The target was Spiroplasmavirus-related protein, or possibly one domain of it.

Target sequence: MKKQTKLYKQRLEYLVNVIHQCLPAKISLFMLRKAIKLYLNHNIIDISVMEEQHFKLLVEQVKNCMLNIESESEK

Starting nanobody, numbered sequentially along the chain: EVQLVESGGGLVQTGGSLRLSCTASGSISSFLNMGWYRQVPGTQYELVAGIFLQVLISYEDSVKGRFTISRDNAKNTLYLQMNSLKPEDTGMYYCAGKSLSSPRRSWGQGTQVTVSS

The two are predicted to dock like this:
Amino acid sequence: MKKQTKLYKQRLEYLVNVIHQCLPAKISLFMLRKAIKLYLNHNIIDISVMEEQHFKLLVEQVKNCMLNIESESEK
Amino acid sequence: EVQLVESGGGLVQTGGSLRLSCTASGSISSFLNMGWYRQVPGTQYELVAGIFLQVLISYEDSVKGRFTISRDNAKNTLYLQMNSLKPEDTGMYYCAGKSLSSPRRSWGQGTQVTVSS
């Protein structure tokens, strides 16, 4: 019913805040939250039912993808 | 592994326009992030324009207002529309993408853009 809505919101805000610190400073939290919701929906990822360790791993994987865009390896 | 192939580079005069295309051998939707990078030989790659989390767009300051990144999932193609080109835009342009399922970014072969005075 509504228990998973609480956990969803908490986890969504956690993910939004972690990723926001990895992005160029000009992207708003509103736009980032929308983008993350679209990403999760497109990939059929339900963060409200994940075990805590699985959610933390997802956060790290997404963070690493964002950082790799800004930290280019030399070719 | 998804392969990326760029096209649309060439020689153009200052003030001219080019449209770069990057076509994927597999689904472009597999990339969480995609972007256009450029390099003058002997220098590091510079991110010109990126699409992050499949929808968030960011540009290097020197190209804002002149370049437009877009993607067409149905055509499996990433685009870079380059307008009001300047000699300092000269370089090799690469399409690149990063997915959660691979530890490495996928890179195209590059397409040369040369802007003459």

All structures and binding effects described here came from computation rather than measurement.

## Variant 1: Phe52Val

Phe52, in CDR2 of the binder, lay against target residues Met66 and Ile69 and was replaced by valine. The resulting complex was predicted to bind about as tightly as the starting design, which remained the running best.

Val52 retained Met66 but no longer reached Ile69, and binder Val55 lost contact with target Ala35. Elsewhere, binder Ser29 met target His42, binder Tyr37 formed a hydrogen bond to the Ile69 backbone, and binder Leu47 met target Glu70. These gains may have offset the loss of the ring.

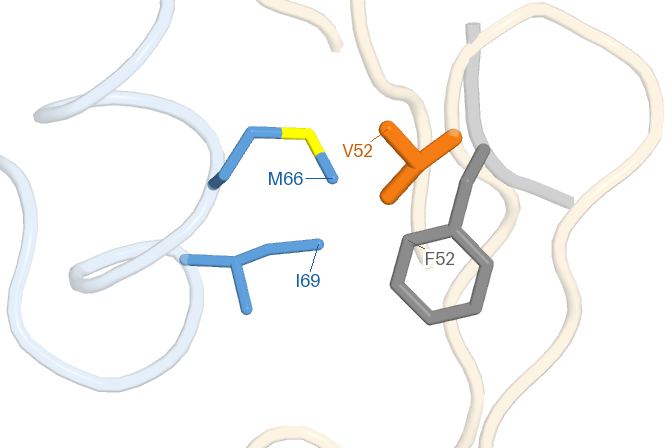
Phe52Val with target Met66 and Ile69, showing the old side chain in gray, the new one in orange and target residues in blue. These views use one predicted model apiece and draw its polar contacts as dashes; a bond that most other predictions lack is treated as absent in the text.

## Variant 2: Asn33Phe

Asn33, in CDR1, hydrogen-bonded to the backbone of target Cys65 and rested against Ile69. Under Asn33Phe, the modelled interface became stronger, and this variant became the running best.

Phe33 gave up the hydrogen bond but stayed against Ile69. Binder Ser29 gained contact with target His42, the backbone of binder Ser30 bonded to target Tyr39, and binder Tyr37 bonded to the Ile69 backbone. An aromatic ring probably suited the aliphatic isoleucine better than a polar amide did, although the neighboring gains may also have contributed.

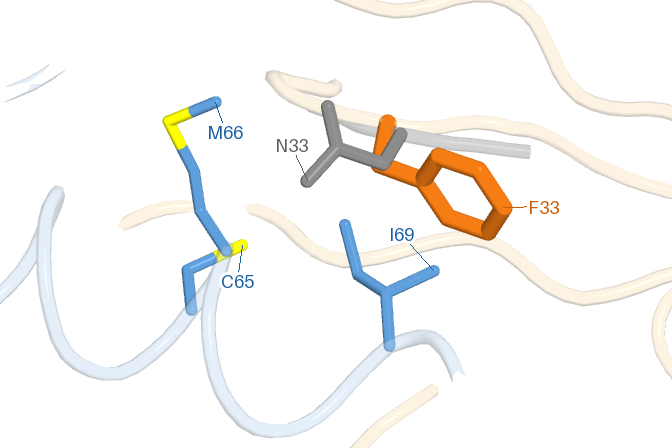
Asn33Phe with target Cys65, Met66 and Ile69.

## Variant 3: Ser30Arg

Ser30, in CDR1, formed a hydrogen bond to target Tyr39 through its own backbone. Predicted binding after Ser30Arg was essentially unchanged, and the edit was not retained.

Arg30 made the same bond, and its long, positively charged side chain found no additional partner. A main-chain interaction can survive a change of side chain, which likely explained the result.

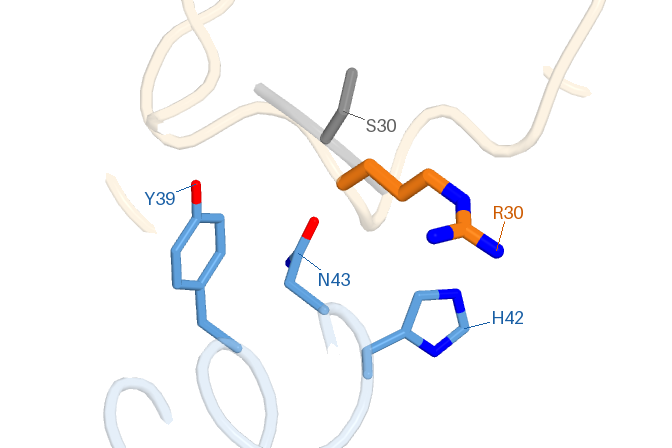
Ser30Arg with target Tyr39, His42 and Asn43.

## Variant 4: Ser30Gly

Ser30, with its backbone bond to target Tyr39, was next replaced by glycine. The Ser30Gly variant was expected to bind as tightly as the running best, or nearly so, and serine was kept.

The bond to Tyr39 persisted without any side chain. The serine hydroxyl therefore appeared dispensable, and the extra flexibility of glycine had no evident cost.

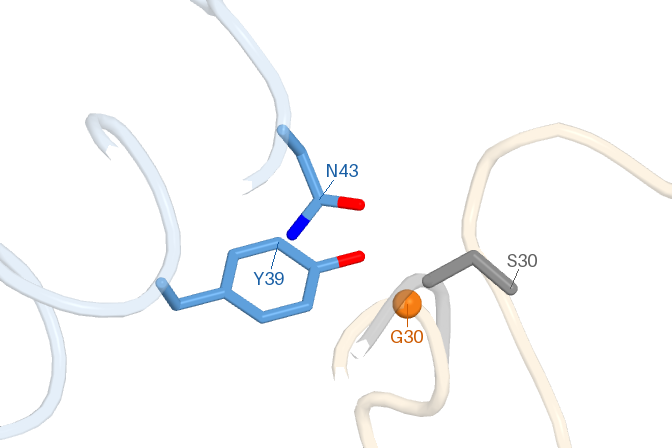
Ser30Gly with target Tyr39 and Asn43.

## Variant 5: Ser58Leu

Ser58, in CDR2, had no persistent contact with the target. Under Ser58Leu, the interface was predicted to strengthen, and the edit joined Asn33Phe in the running best.

Binder Leu58 only grazed target Ile69, while binder Leu100 lost contact with target Val62. A larger nonpolar side chain may have helped cover the edge of a hydrophobic surface, but so marginal a contact did not fully explain the gain.

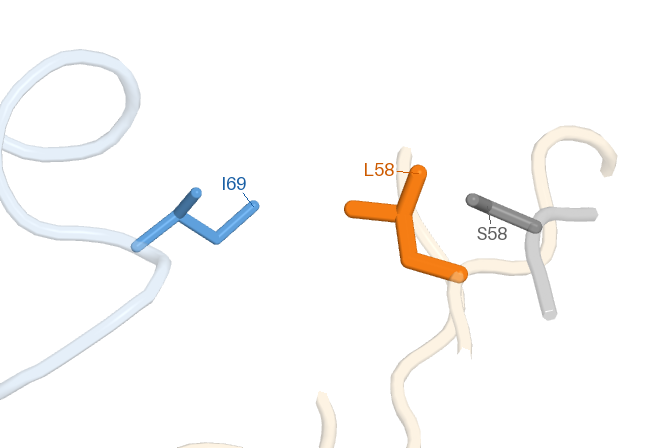
Ser58Leu with target Ile69.

## Variant 6: Ile57Thr

The adjacent CDR2 residue, Ile57, also lacked a lasting contact with the target. Computed binding after Ile57Thr was improved, and the edit was carried forward.

Thr57 did not engage the target either, but binder Phe52 gained contact with target Leu32, and binder Pro103 with target Gln61. Threonine keeps the β-branched shape of isoleucine while being smaller and more polar. Any benefit was presumably indirect, perhaps arising from a small adjustment in how the binder sat on the target.

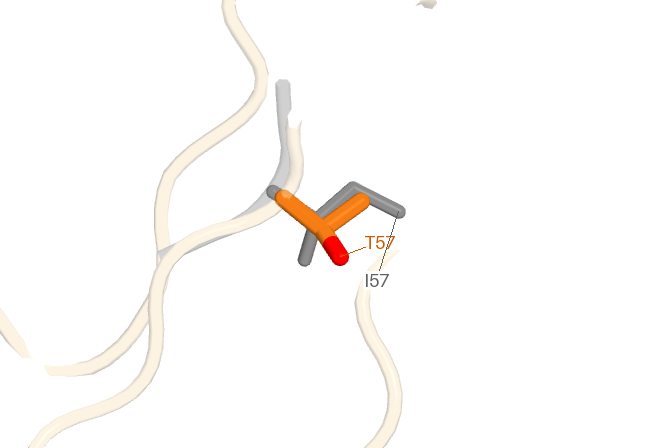
Ile57Thr, with no target residue near enough to be drawn.

## Variant 7: Phe52Val

In the running best, Phe52 now sat among target Ile19, Leu23, Leu32 and Met66, and valine was tested in this setting. The complex was predicted to bind less tightly than the running best, so phenylalanine stayed.

Val52 reached only Leu23 and Met66. Binder Leu32 gained contact with target Cys65, but binder Leu58, Leu100 and Pro103 parted from target Pro24, Ile45 and Gln61, respectively. In this background, the smaller side chain apparently left the hydrophobic patch underfilled and loosened contacts elsewhere.

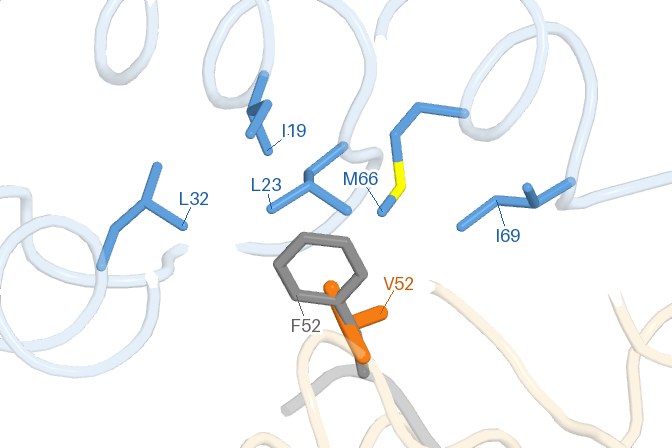
Phe52Val with target Ile19, Leu23, Leu32, Met66 and Ile69.

## Variant 8: Phe52Glu

Phe52, still in contact with target Ile19, Leu23, Leu32 and Met66, was replaced by glutamate. Under Phe52Glu, the modelled interface became far weaker, and the edit was discarded.

The binder could not be placed reliably on the target, so no new contacts could be assigned. Burying a carboxylate among nonpolar side chains would strip it of water without supplying a polar partner. This probably explained why glutamate fared much worse than valine.

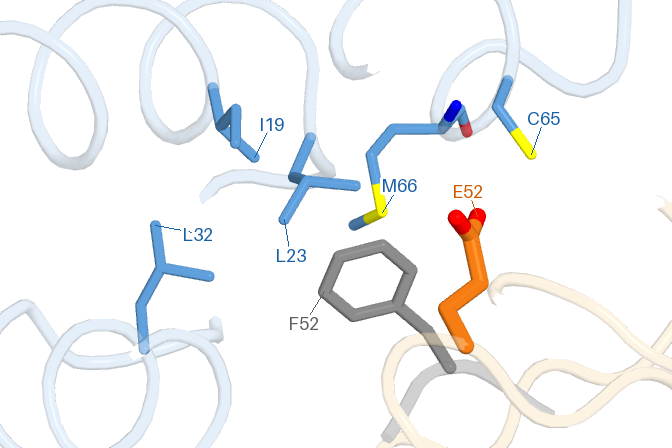
Phe52Glu with target Ile19, Leu23, Leu32, Cys65 and Met66.

## Variant 9: Lys98Ala

Lys98, near the start of CDR3, lay against target Cys65 and formed no salt bridge with the target. Predicted binding after Lys98Ala was improved, making this variant the running best.

Ala98 preserved the Cys65 contact. Binder Leu32 also met Cys65, binder Tyr37 settled against target Ile69, and binder Gln44 hydrogen-bonded to target Ser71. In CDR2, Phe52, Val55 and Leu56 lost their respective contacts with target Leu32, Ile27 and Leu23. Removing a long, charged side chain from beside the cysteine may have let the binder reseat more favorably.

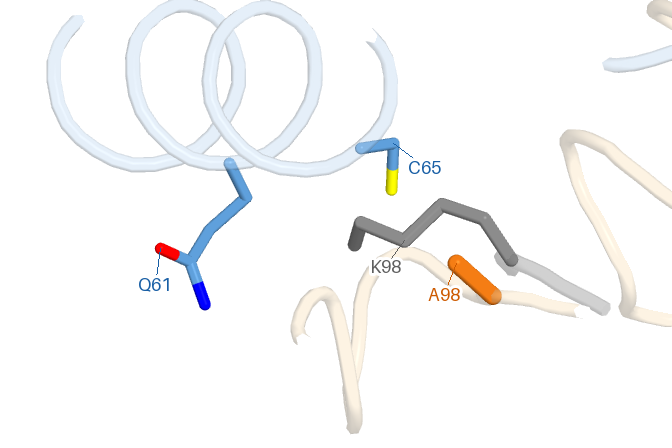
Lys98Ala with target Gln61 and Cys65.

## Variant 10: Leu100Ile

Leu100, in CDR3, contacted target Tyr39, Leu58, Gln61 and Val62, and its backbone hydrogen-bonded to Gln61. The Leu100Ile variant was computed to bind about as tightly as the running best and was not adopted.

Ile100 reproduced all of these interactions, and binder Ser29 gained a hydrogen bond to target His42. The site seemed to accept either branching pattern in a hydrophobic side chain of this size.

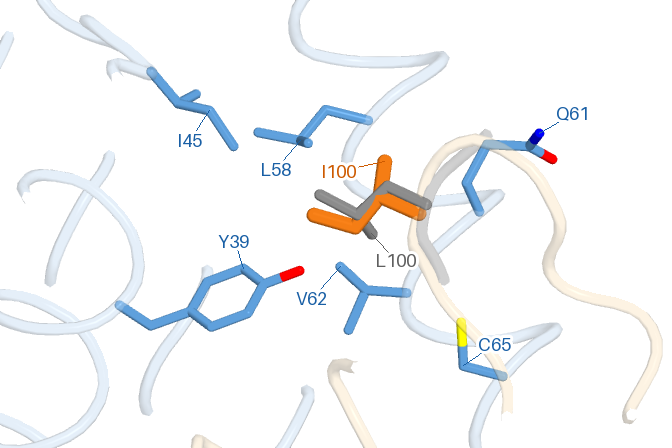
Leu100Ile with target Tyr39, Ile45, Leu58, Gln61, Val62 and Cys65.

## Variant 11: Phe52Val

With Ala98 in place, Phe52 contacted target Ile19, Leu23 and Met66, and it was again replaced by valine. Under Phe52Val, the predicted interface became stronger, and the edit entered the running best.

Val52 touched only Met66. Binder Leu58 gained contact with target Leu23 and binder Arg105 with target Ile69, while binder Pro103 lost target Cys65. The same edit had been neutral in variant 1 and unfavorable in variant 7, whose sequence differed from this one only by having Lys98. The preferred size at position 52 thus depended on the background. Possibly the seating allowed by Ala98 let binder Leu58 take over part of the surface vacated by the ring.

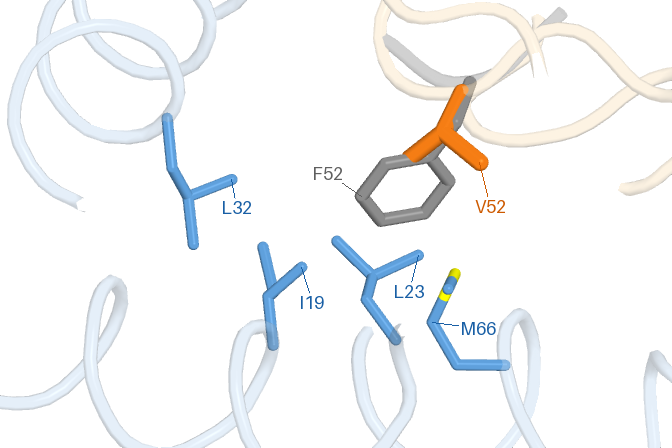
Phe52Val with target Ile19, Leu23, Leu32 and Met66.

## Variant 12: Arg105Gly

Arg105, in CDR3, hydrogen-bonded to the backbones of target Leu67 and Asn68, rested on Ile69 and formed a salt bridge with Glu72. Modelled binding after Arg105Gly was greatly reduced, and arginine was retained.

Gly105 held no stable contact with the target. In the binder framework, Tyr37 lost its bond to the Ile69 backbone, and Tyr45 lost both its main-chain bond and its packing with Glu72. Arginine had likely secured this target loop in a position where the framework could also engage it.

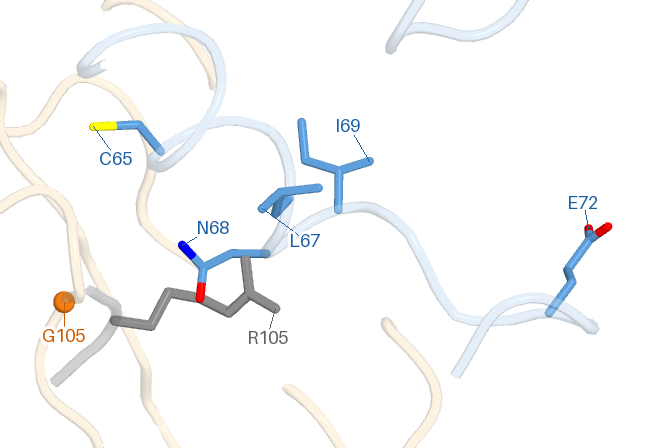
Arg105Gly with target Cys65, Leu67, Asn68, Ile69 and Glu72.

## Variant 13: Ser30Glu

Ser30, whose backbone still bonded to target Tyr39, was replaced by glutamate. The complex was expected to bind about as tightly as the running best, which was left as it stood.

Glu30 maintained the bond and added no contact. With arginine, glycine and glutamate all tolerated, the position appeared to contribute through its main chain, with little regard to side-chain size or charge.

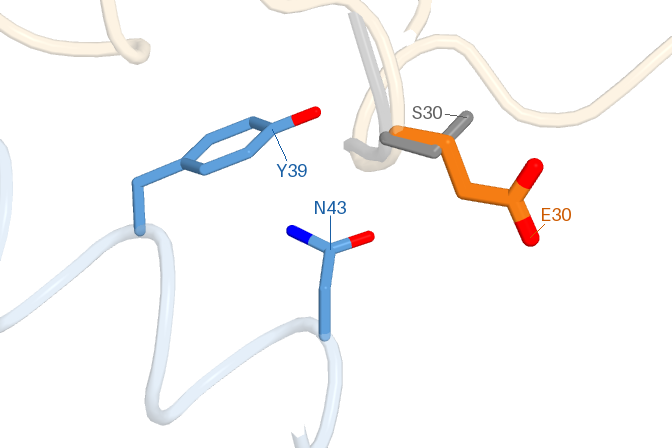
Ser30Glu with target Tyr39 and Asn43.

## Variant 14: Leu56Asp

Leu56, in CDR2, lay against Leu32 and Ala35 on a target helix. Under Leu56Asp, the computed interface became much weaker, and the edit was dropped.

Asp56 left both residues and touched target Ile27 instead. Binder Leu58 also lost target Leu23, and binder Arg105 no longer rested on Ile69. As with glutamate at position 52, an acidic group was probably a poor match for this nonpolar face, costing both hydrophobic packing and hydration.

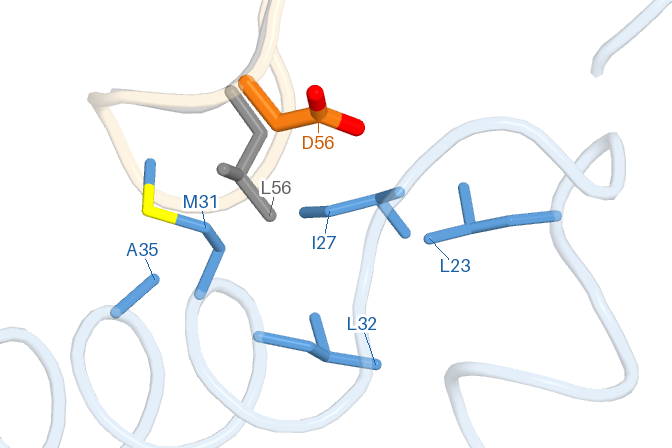
Leu56Asp with target Leu23, Ile27, Met31, Leu32 and Ala35.

## Variant 15: Arg105Ser

Arg105, which engaged the target loop at Leu67, Asn68, Ile69 and Glu72, was replaced by serine. Predicted binding after Arg105Ser was sharply reduced, leaving the running best in place.

Ser105 hydrogen-bonded to Asn68 but made none of the other contacts. Binder Tyr37, Gln44 and Tyr45 lost their hydrogen bonds to target Ile69, Ser71 and Glu72, respectively. Together with the glycine result, this suggested that a small polar group could not replace the reach, positive charge and multiple hydrogen-bond donors of arginine.

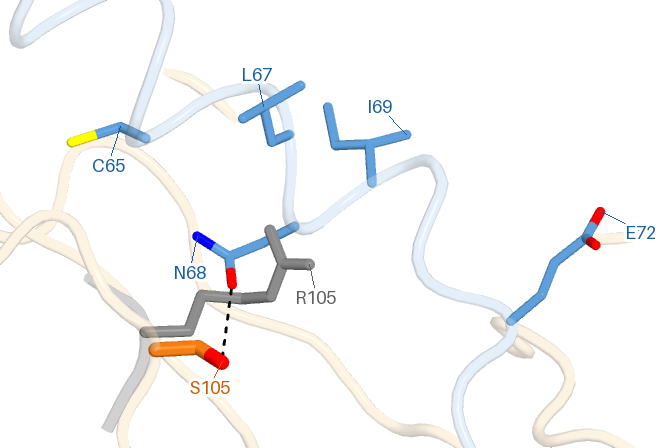
Arg105Ser with target Cys65, Leu67, Asn68, Ile69 and Glu72.

## Variant 16: Pro103Lys

Pro103, in CDR3, rested against target Gln61 and Asn64. The Pro103Lys variant was predicted to bind less tightly than the running best, and proline was kept.

The backbones of Lys103 and binder Ser102 formed hydrogen bonds to Asn64, but the proline's packing disappeared, and binder Arg105 lost its bond to the backbone of target Asn68. The rigid ring may have held CDR3 in a shape that positioned the arginine, an effect the new bonds did not make up for.

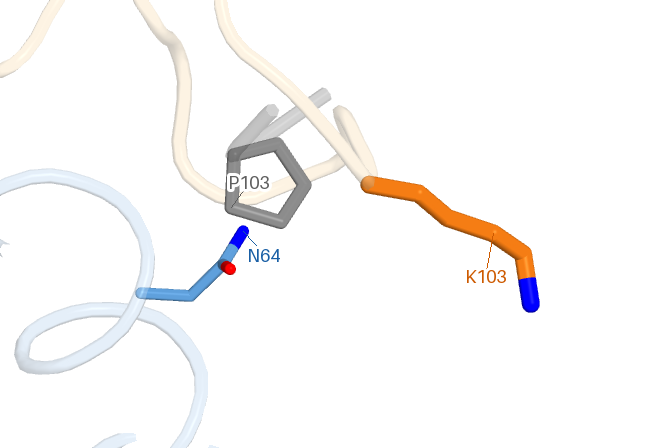
Pro103Lys with target Asn64, showing the previous binder superimposed on the new pose.

## Final design and target preferences

The best design overall was variant 11, which carried Asn33Phe, Phe52Val, Ile57Thr, Ser58Leu and Lys98Ala. It was predicted to bind far better than the starting nanobody, and its interface was modelled with confidence.

Final sequence: EVQLVESGGGLVQTGGSLRLSCTASGSISSFLFMGWYRQVPGTQYELVAGIVLQVLTLYEDSVKGRFTISRDNAKNTLYLQMNSLKPEDTGMYYCAGASLSSPRRSWGQGTQVTVSS

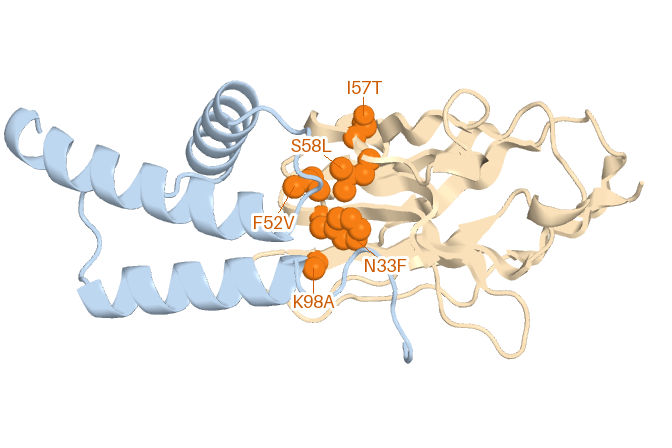
The final complex, with the target in pale blue, the binder in pale orange and side chains that differ from the start as orange spheres.

The predictions favored nonpolar side chains over the target's hydrophobic helical surface. In the binder, Val52 met target Met66, Leu56 met target Leu32 and Ala35, and Leu58 met target Leu23 and Pro24. Binder Leu32 and Leu53, which were never varied, extended this coverage toward target Tyr39. Leucine and isoleucine served equally at binder position 100, while the small, uncharged alanine was preferred to lysine at position 98, beside target Cys65.

Along the target loop from Leu67 to Lys75, the predictions favored phenylalanine at binder position 33, against Ile69, and arginine at position 105, bonding to the backbone and pairing with Glu72. Framework residues Tyr37, Gln44, Tyr45 and Leu47 lined the same loop, and Pro103 appeared to support the arginine. Binder position 30 tolerated every substitution tried, and threonine was preferred to isoleucine at position 57 without touching the target.

The predictions argued most strongly against acidic residues at binder positions 52 and 56 and small replacements for Arg105, and less strongly against lysine in place of Pro103. They favored a hydrophobic residue at position 52, but valine surpassed phenylalanine only once Ala98 was present, so its size had to be judged together with the rest of the interface.